Side-chain swaps in an antibody Fv modelled against a NETI motif-containing protein

Our target was a NETI motif-containing protein from Bacillales, or possibly one domain of it: MRKRKEKQSDQPLKKKFIVGDHETLTQCLERMKREGYTPVRRTEKPIFRETSKGPACIGSQCILEGRRMP

Our starting binder was an antibody Fv with a heavy and a light chain: VH: EVQLQQSGPELVKPGASVKISCKASGYTFTSHLINWVKQSPEKSLEWIGEMLPSLEYVTYNQNFKAKATLTVDQSSSTAYMQLKSLTSEDSAVYYCAREGYDDDSDKFEGFDVWGTGTTVTVSS VL: DIQMTQSPASLSASVGATVTITCRTSENIENQLAWYQQRQGKSPQLLVYAASNLADGVPSRFSGSGSGTQYSLKINSLQSEDVARYYCQHGVSSTPTFGGGTQLEIK

Predicted structure:
């Protein structure tokens, strides 16, 4: 029997991946898969800028959470 | 109150297809994974696959890739599973189940809410 | 795939007894284990997650323990409503699997 777990000893069980300014959602999913993660949650966090009328939403940041694959 | 209401029992002939619905209420449908589980008449439980509704991203158990198709309708907060090419071995109770989530934990949260179950009987 | 061996397959005990159901895994699952109760004719219900965390609304007479490849569900002060089938499940891989189940009866 060959070793079965030698490649994963220090990876966290869950990891957040921020969808970068220069990548699509699909590209981020592919990056997650290459790092050994499958997506389990999508979060959109609003980005605010302070204005004279208080905080105003200027966009959002997409965060994917991945679960470690074996 | 969080609930997963499944469609009613199905009596079908071999070779047919069936589509089971799982309507979610009481929470934000896109915030949790929906899992599907087969319970055989012998009471064994088999995981079929998971669906992340916010991405419509599906992961299948290899053993069910040719049998099951998982979809969602986000606007109605409803998950679906289609089973095709039915045989007597597909006769079972099928459950949808919500996977728990805690942002402060990297632990497996389990399936914290289960659907009402859908009995599929494949007659000869 | 991770093999899940649940024991015993069935057991019978008196009201007020303490019973233990075990789940052994072929690999270390890092405490990523859940326990479920399924009463006759009902859907399963989550009892324990992450090996030892009691789900909301579950009586404190239930507890989970274990680590690595061996896990247990303990029921103290067994009640008649605890007649059910119990399952363990791991959550460390992309193909979560269940134990074979344990049927609990009152004698």
């Amino acid at each position: 029997m060959r070793k079965r777990k030698e490649k994963q000893s220090d990876q966290p069980l869950k990891k957040k991946f921020i969808v970068g300014d220069h990548e699509t959602l699909t590209q981020c999913l592919e990056r997650m898969k290459r790092e050994g993660y499958t997506p389990v949650r999508r979060t959109e966090k609003p980005i605010f800028r302070e204005t004279s009328k208080g905080p105003a939403c200027i966009g959002s940041q997409c965060i994917l959470e991945g679960r470690r694959m074996p | 109150e969080v609930q997963l209401q499944q469609s009613g029992p199905e009596l079908v002939k071999p070779g047919a297809s069936v589509k089971i619905s799982c309507k979610a209420s009481g929470y934000t449908f896109t915030s949790h994974l929906i899992n599907w589980v087969k319970q055989s008449p012998e009471k064994s439980l088999e995981w079929i696959g998971e669906m992340l509704p916010s991405l419509e991203y599906v992961t299948y158990n290899q053993n069910f890739k040719a049998k099951a198709t998982l979809t969602v309708d986000q606007s109605s907060s409803t998950a679906y599973m289609q089973l095709k090419s039915l045989t007597s071995e597909d006769s079972a109770v099928y459950y949808c189940a919500r996977e728990g989530y805690d942002d402060d934990s990297d632990k497996f949260e389990g399936f914290d809410v289960w659907g009402t179950g859908t009995t599929v009987t494949v007659s000869s | 795939d991770i093999q899940m061996t649940q024991s015993p397959a069935s057991l019978s005990a008196s009201v007020g007894a303490t019973v233990t159901i075990t789940c052994r895994t072929s690999e270390n699952i890092e405490n990523q284990l859940a326990w479920y109760q399924q009463r006759q004719g009902k859907s399963p219900q989550l009892l324990v997650y992450a090996a030892s965390n009691l789900a909301d609304g579950v009586p404190s007479r239930f507890s989970g323990s274990g680590s690595g490849t061996q896990y247990s569900l303990k029921i103290n002060s067994l009640q008649s409503e605890d007649v059910a089938r119990y399952y363990c499940q791991h959550g460390v891989s992309s193909t979560p699997t269940f134990g074979g189940g344990t049927q609990l009866e009152i004698k």

Numbering runs sequentially along each chain. Every structure and binding effect here was computed, and none was measured.

The site lay mostly on the target's strands, where a nonpolar patch at P39 and V40 sat among the positive charges of K14, K16, R41, R42, R67 and R68. In the starting model, heavy L33, L52, L55 and Y57 covered that patch and reached the target's helical L25 and L29. Heavy E50 and E99 paired with the target's R67, heavy D103 with its K16, and light E30 with its R68. Each trial was built on the baseline, meaning the best design up to then.

Trial 1 combined heavy S31V, L33W and S105A, and gave a far poorer predicted binder. Heavy S31 had made a backbone hydrogen bond to the target's R41, heavy L33 had rested on its V40, and heavy S105 had only grazed its K14. Afterwards the binder could not be placed reliably. Tryptophan may have been too bulky beside V40, but we cannot single it out.

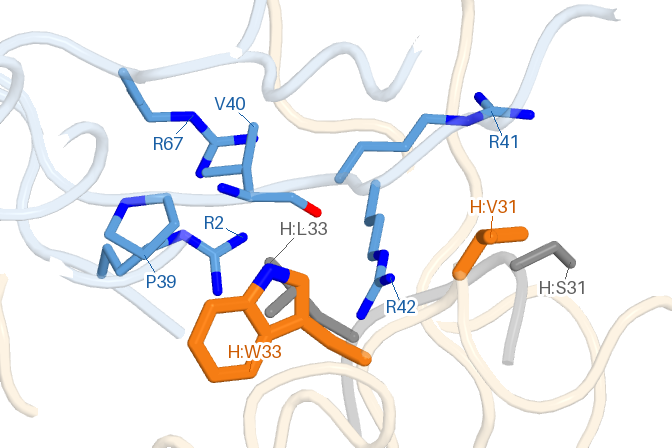
Heavy L33W and S31V near the target's V40 and R41, with old side chains in gray, new ones in orange and target residues in blue. Each close-up shows one of several predicted models, with close polar atoms joined by dashes; the text counts only contacts that most of the models share.

Trial 2 made heavy S31D, heavy Y57F and light N31G, and was superior by the score. The aspartate kept the backbone bond to the target's R41. The phenylalanine, lacking tyrosine's hydroxyl, stayed on the target's P39 but left its L29. Light position 31 had no lasting contact either way. These contacts did not explain the gain, but all three swaps entered the baseline.

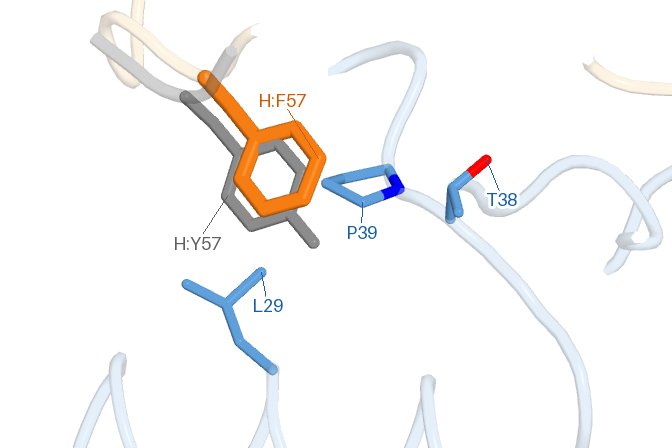
Heavy Y57F with the target's L29, T38 and P39.

With heavy L52W, heavy Y101W and light E27P, trial 3 was much less likely to bind, by the model. Heavy L52 had lain across the target's P39, V40 and R41, and heavy Y101 had leaned on R41 while hydrogen bonding to the target's E65. Light E27 had stood clear. No dependable complex emerged, perhaps because the tryptophans crowded the surface or the hydroxyl was missed.

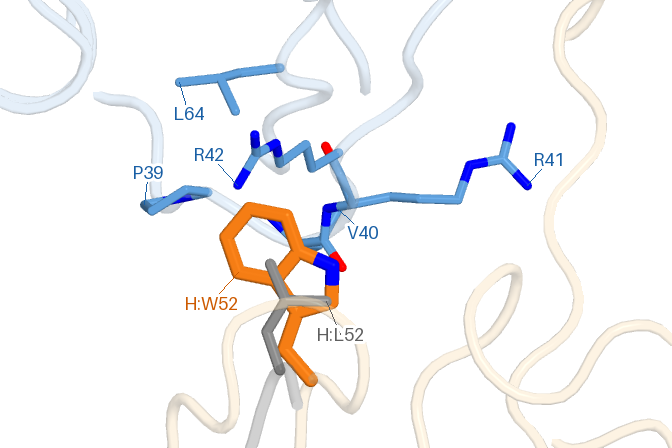
Heavy L52W with the target's P39, V40, R41 and R42.

Trial 4 was a single swap, light P96F, and it produced a better predicted binder. The proline had made no sustained contact, whereas the phenylalanine lay against the target's R67, and light S94 gained a hydrogen bond to the target's T38. An aromatic face suits arginine's flat, charged end, which plausibly explains the benefit. Light F96 joined the baseline.

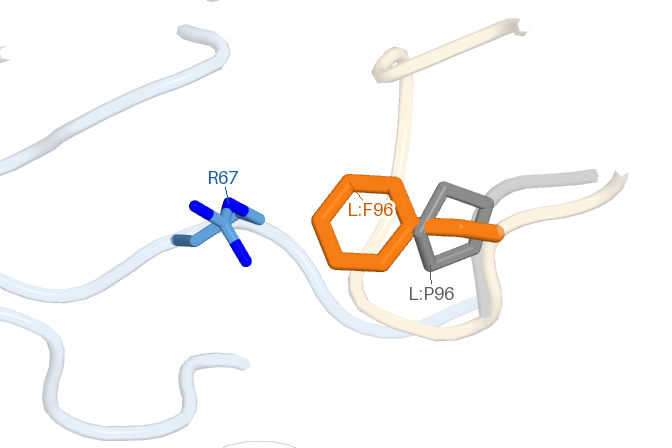
Light P96F with the target's R67.

Trial 5 brought heavy S54L, F57H and D103W, and was greatly inferior by the score. The old residues had met the target's R42, P39 and K16 respectively, the last through a salt bridge. With two positions enlarged and a more polar ring at the nonpolar patch, the model found no convincing arrangement, and the cause remained open.

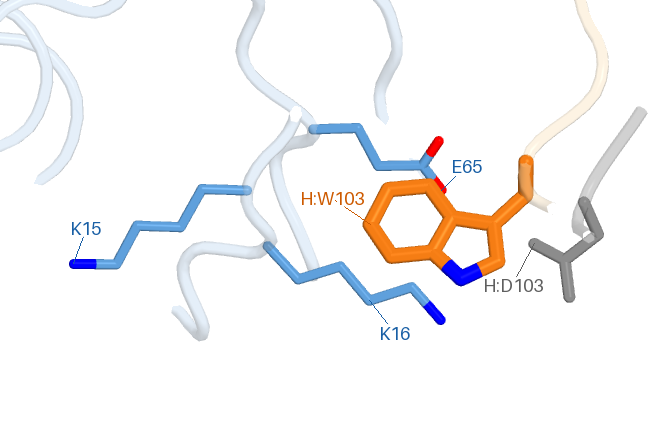
Heavy D103W with the target's K15, K16 and E65.

Trial 6 restored a serine with heavy D31S, and predicted binding was essentially unchanged. Both residues bonded to the target's R41 through the backbone, which needs no particular side chain. So the gain in trial 2 probably owed more to its other swaps. The baseline kept heavy D31.

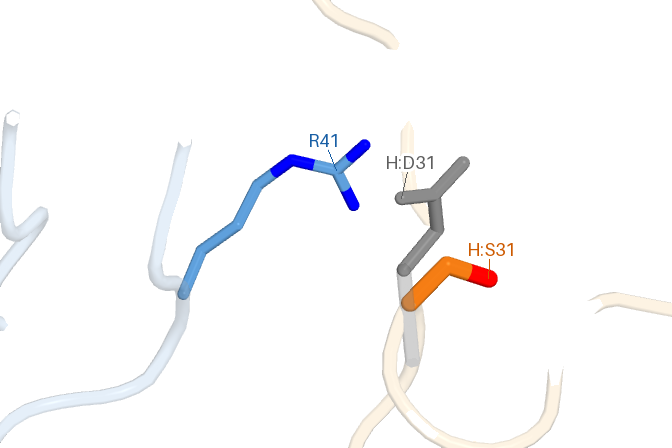
Heavy D31S with the target's R41.

Heavy L33Y, heavy E109D and light E30G made up trial 7, a far poorer predicted binder. Heavy L33 had covered the target's V40, heavy E109 had brushed its K14, and light E30 had paired with its R68. The new complex was too uncertain to read. A large ring at heavy 33 was again a suspect, as was the missing light-chain charge.

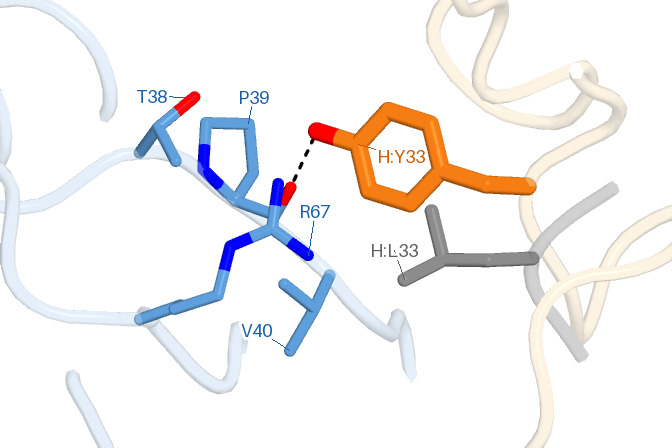
Heavy L33Y with the target's P39, V40 and R67.

Trial 8 tried heavy L33I alone and came out about level by the score. Isoleucine sat on the target's V40 as leucine had, while heavy Y101 and D103 drew closer to the target's E65. A nonpolar side chain of the same size apparently served equally well, and the baseline retained leucine.

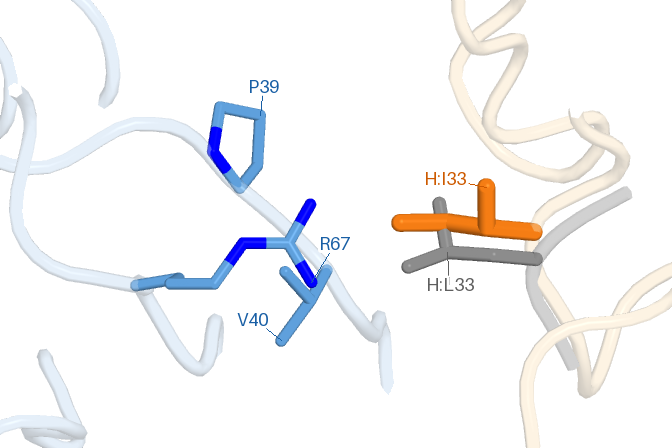
Heavy L33I with the target's P39, V40 and R67.

In trial 9, heavy D31T, heavy D103Y and light V92F left the design much less likely to bind, by the model. The threonine lost the backbone bond to the target's R41. The tyrosine replaced the salt bridge to the target's K16 with a hydrogen bond and close contact. Light F92, like the valine, only skimmed the target's L13 and R68. Heavy S105 gained a backbone bond to the target's K14, but light S94 let go of its T38. No one change could be blamed.

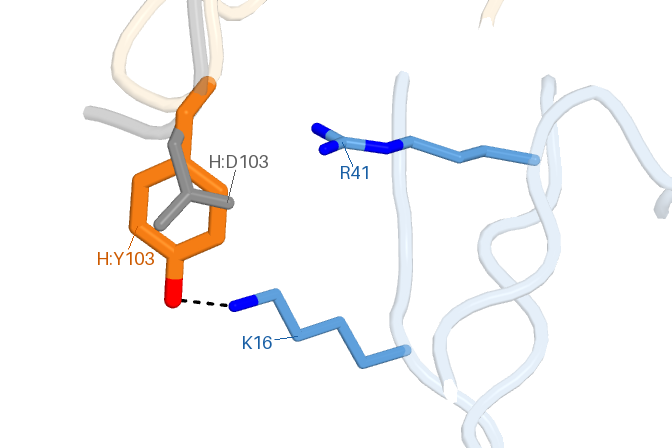
Heavy D103Y with the target's K16 and R41.

Trial 10 joined heavy L33K to two reversions, heavy F57Y and light F96P, and was far inferior by the score. The lysine still touched the target's V40 and bonded to the backbone of its P39, but put a positive charge near its R67. The tyrosine stayed on P39, the proline gave up R67, and backbone bonds to the target's R41 and K14 from heavy D31 and K107 disappeared. Charge repulsion and the loss of the useful light F96 probably both hurt.

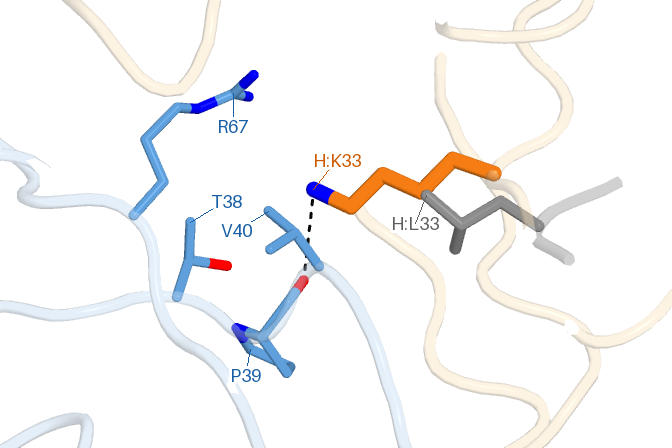
Heavy L33K with the target's P39, V40 and R67.

Trial 11 made heavy K107N, heavy E109Q and light S94A, and the design was more likely to bind, by the model. Heavy 107 lost its backbone bond to the target's K14, though heavy S105 now made one. Heavy 109 drifted clear of K14, and light 94 lost its bond to the target's T38. In this model heavy D31 also formed a salt bridge with the target's R41. Removing a lysine near a positive surface may have helped, but the swaps were never separated. All three went into the baseline.

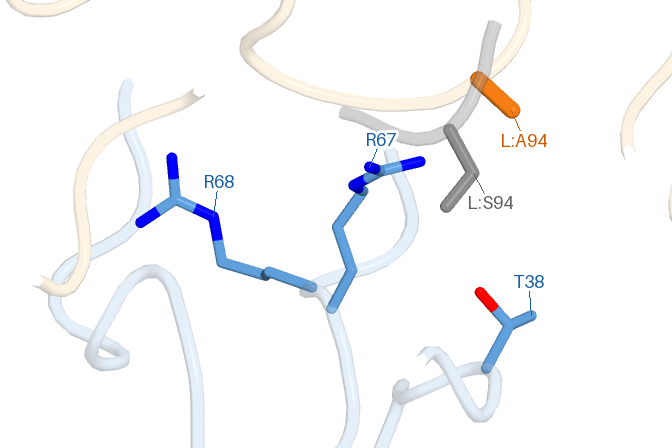
Light S94A with the target's T38, R67 and R68.

Trial 12, with heavy D106Y, light E30Q and light Q32I, was a much poorer predicted binder. The tyrosine stayed against the target's K14, but light Q30 lost the salt bridge to its R68 and the contact with its Q8, and light I32 hardly reached its L13. Heavy D103 also parted from the target's K16, and light F96 from its R67. Taking two acids away from so positive a site was a likely contributor.

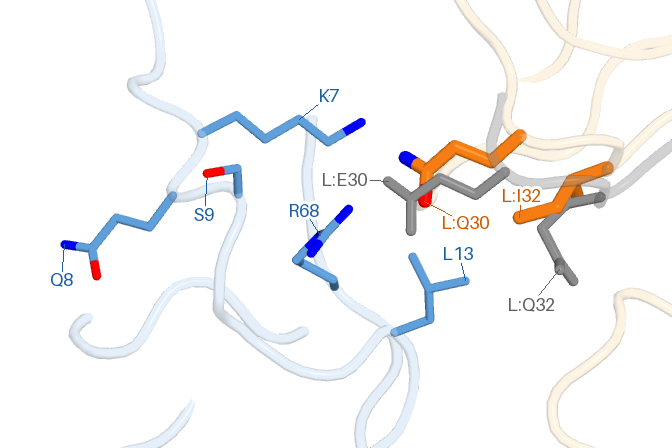
Light E30Q and Q32I with the target's Q8, L13 and R68.

Heavy D31Y, F57I and E99D together made trial 13 inferior by the score. The tyrosine held the target's R41 but could form no salt bridge. The isoleucine touched the target's L29 as well as P39, and the shorter acid still paired with its R67. However, heavy S54 slipped off the target's R42, and heavy L55 off its L25 and P39, suggesting that their loop sat less snugly.

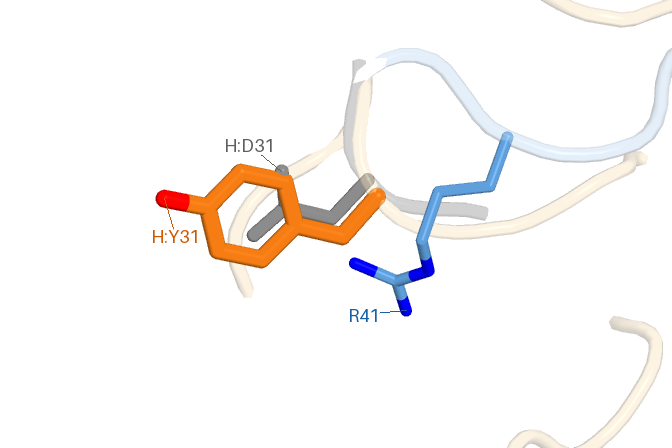
Heavy D31Y with the target's R41.

Trial 14 tested heavy D103T, and the design was about as likely to bind as before, by the model. The threonine made no steady contact, and heavy S105 lost its bond to the target's K14. The aspartate had paired with the target's K16 but also sat near its negative E65, so attraction and repulsion may have roughly cancelled. The baseline stood.

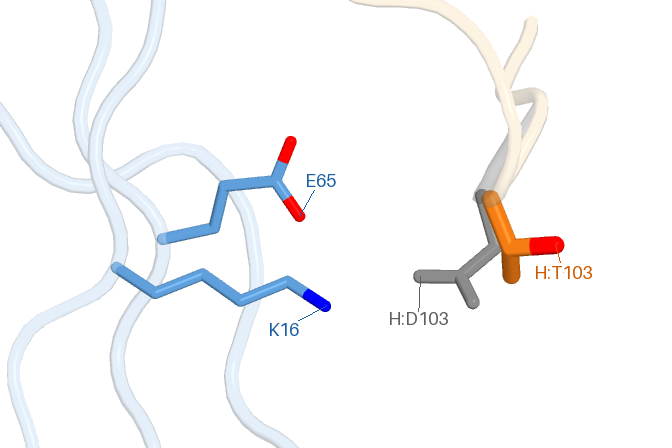
Heavy D103T with the target's K16 and E65.

Trial 15 combined heavy D31N, L52F and S54A, and was far inferior by the score. The asparagine stayed on the target's R41 without the salt bridge. The phenylalanine kept leucine's contacts and added the target's R42, while the alanine lost the backbone bond to R42 and nearly all contact with it. Wider coverage by the ring apparently did not make up for the polar losses.

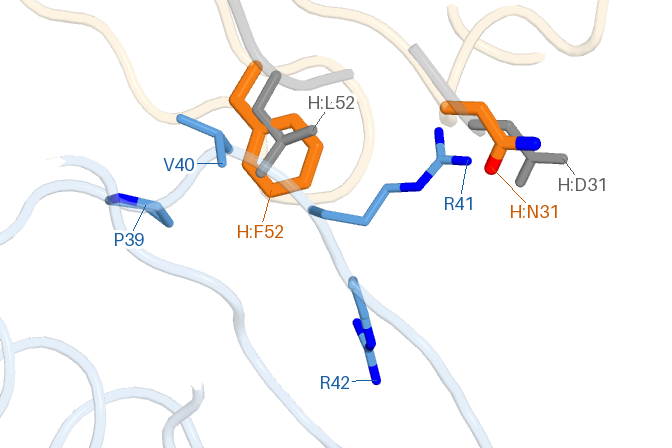
Heavy L52F and D31N with the target's P39, V40, R41 and R42.

Trial 16 made heavy E50G, L52Y and F108W, giving a poorer predicted binder. The glycine gave up the salt bridge to the target's R67, although the tryptophan newly reached that arginine. The tyrosine kept leucine's contacts and bonded to the backbone of the target's R42. Heavy D31 and D103 lost their salt bridges too, so the lost charge pairs may have outweighed the aromatic gains.

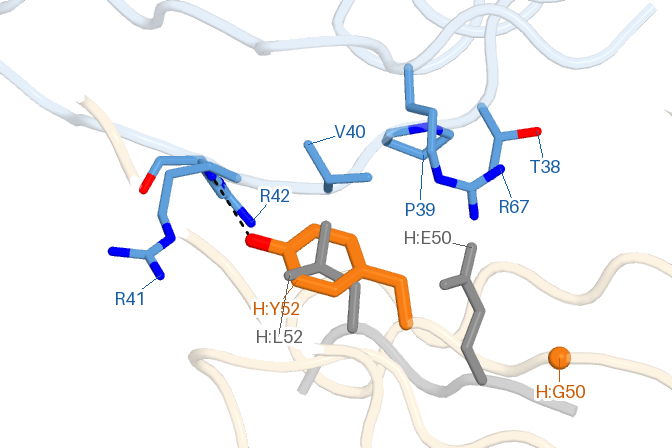
Heavy L52Y and E50G with the target's P39, V40, R42 and R67.

The best design overall was therefore the one from trial 11, a far better predicted binder than the start, with a confidently modelled interface. It carried heavy S31D, Y57F, K107N and E109Q, and light N31G, S94A and P96F: VH: EVQLQQSGPELVKPGASVKISCKASGYTFTDHLINWVKQSPEKSLEWIGEMLPSLEFVTYNQNFKAKATLTVDQSSSTAYMQLKSLTSEDSAVYYCAREGYDDDSDNFQGFDVWGTGTTVTVSS VL: DIQMTQSPASLSASVGATVTITCRTSENIEGQLAWYQQRQGKSPQLLVYAASNLADGVPSRFSGSGSGTQYSLKINSLQSEDVARYYCQHGVSATFTFGGGTQLEIK

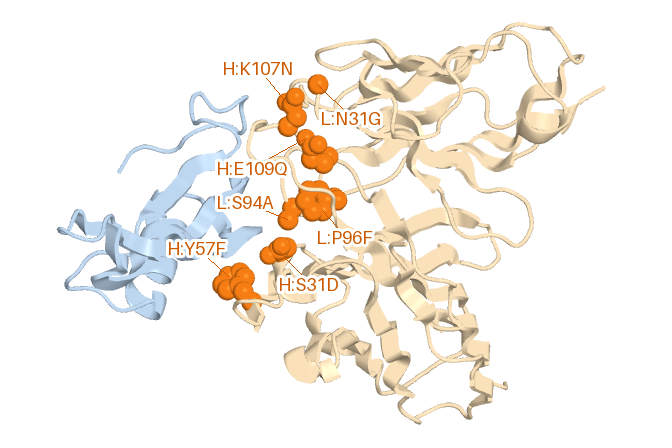
The whole final complex, with the target in pale blue, the binder in pale orange and side chains that differ from the start as orange spheres.

So what does this target want? The predictions favor a nonpolar cover for its P39 and V40, with leucine or isoleucine at heavy 33, leucine at heavy 52 and 55, and phenylalanine at heavy 57. They favor acids facing its arginines, with heavy E50 and E99 at R67, light E30 at R68 and, less certainly, heavy D31 at R41. The best designs also kept heavy S54 against the target's R42 and heavy Y101 bonded to its E65. The clearest single lesson was the aromatic ring at light 96, against the target's R67, whereas the charge at heavy 103 appeared dispensable.

The predictions argue against large rings at heavy 33, 52 and 103, a positive charge near the target's R67, and removing the acids paired with its R67 and R68. Those warnings all came from combined swaps, so each remains an inference.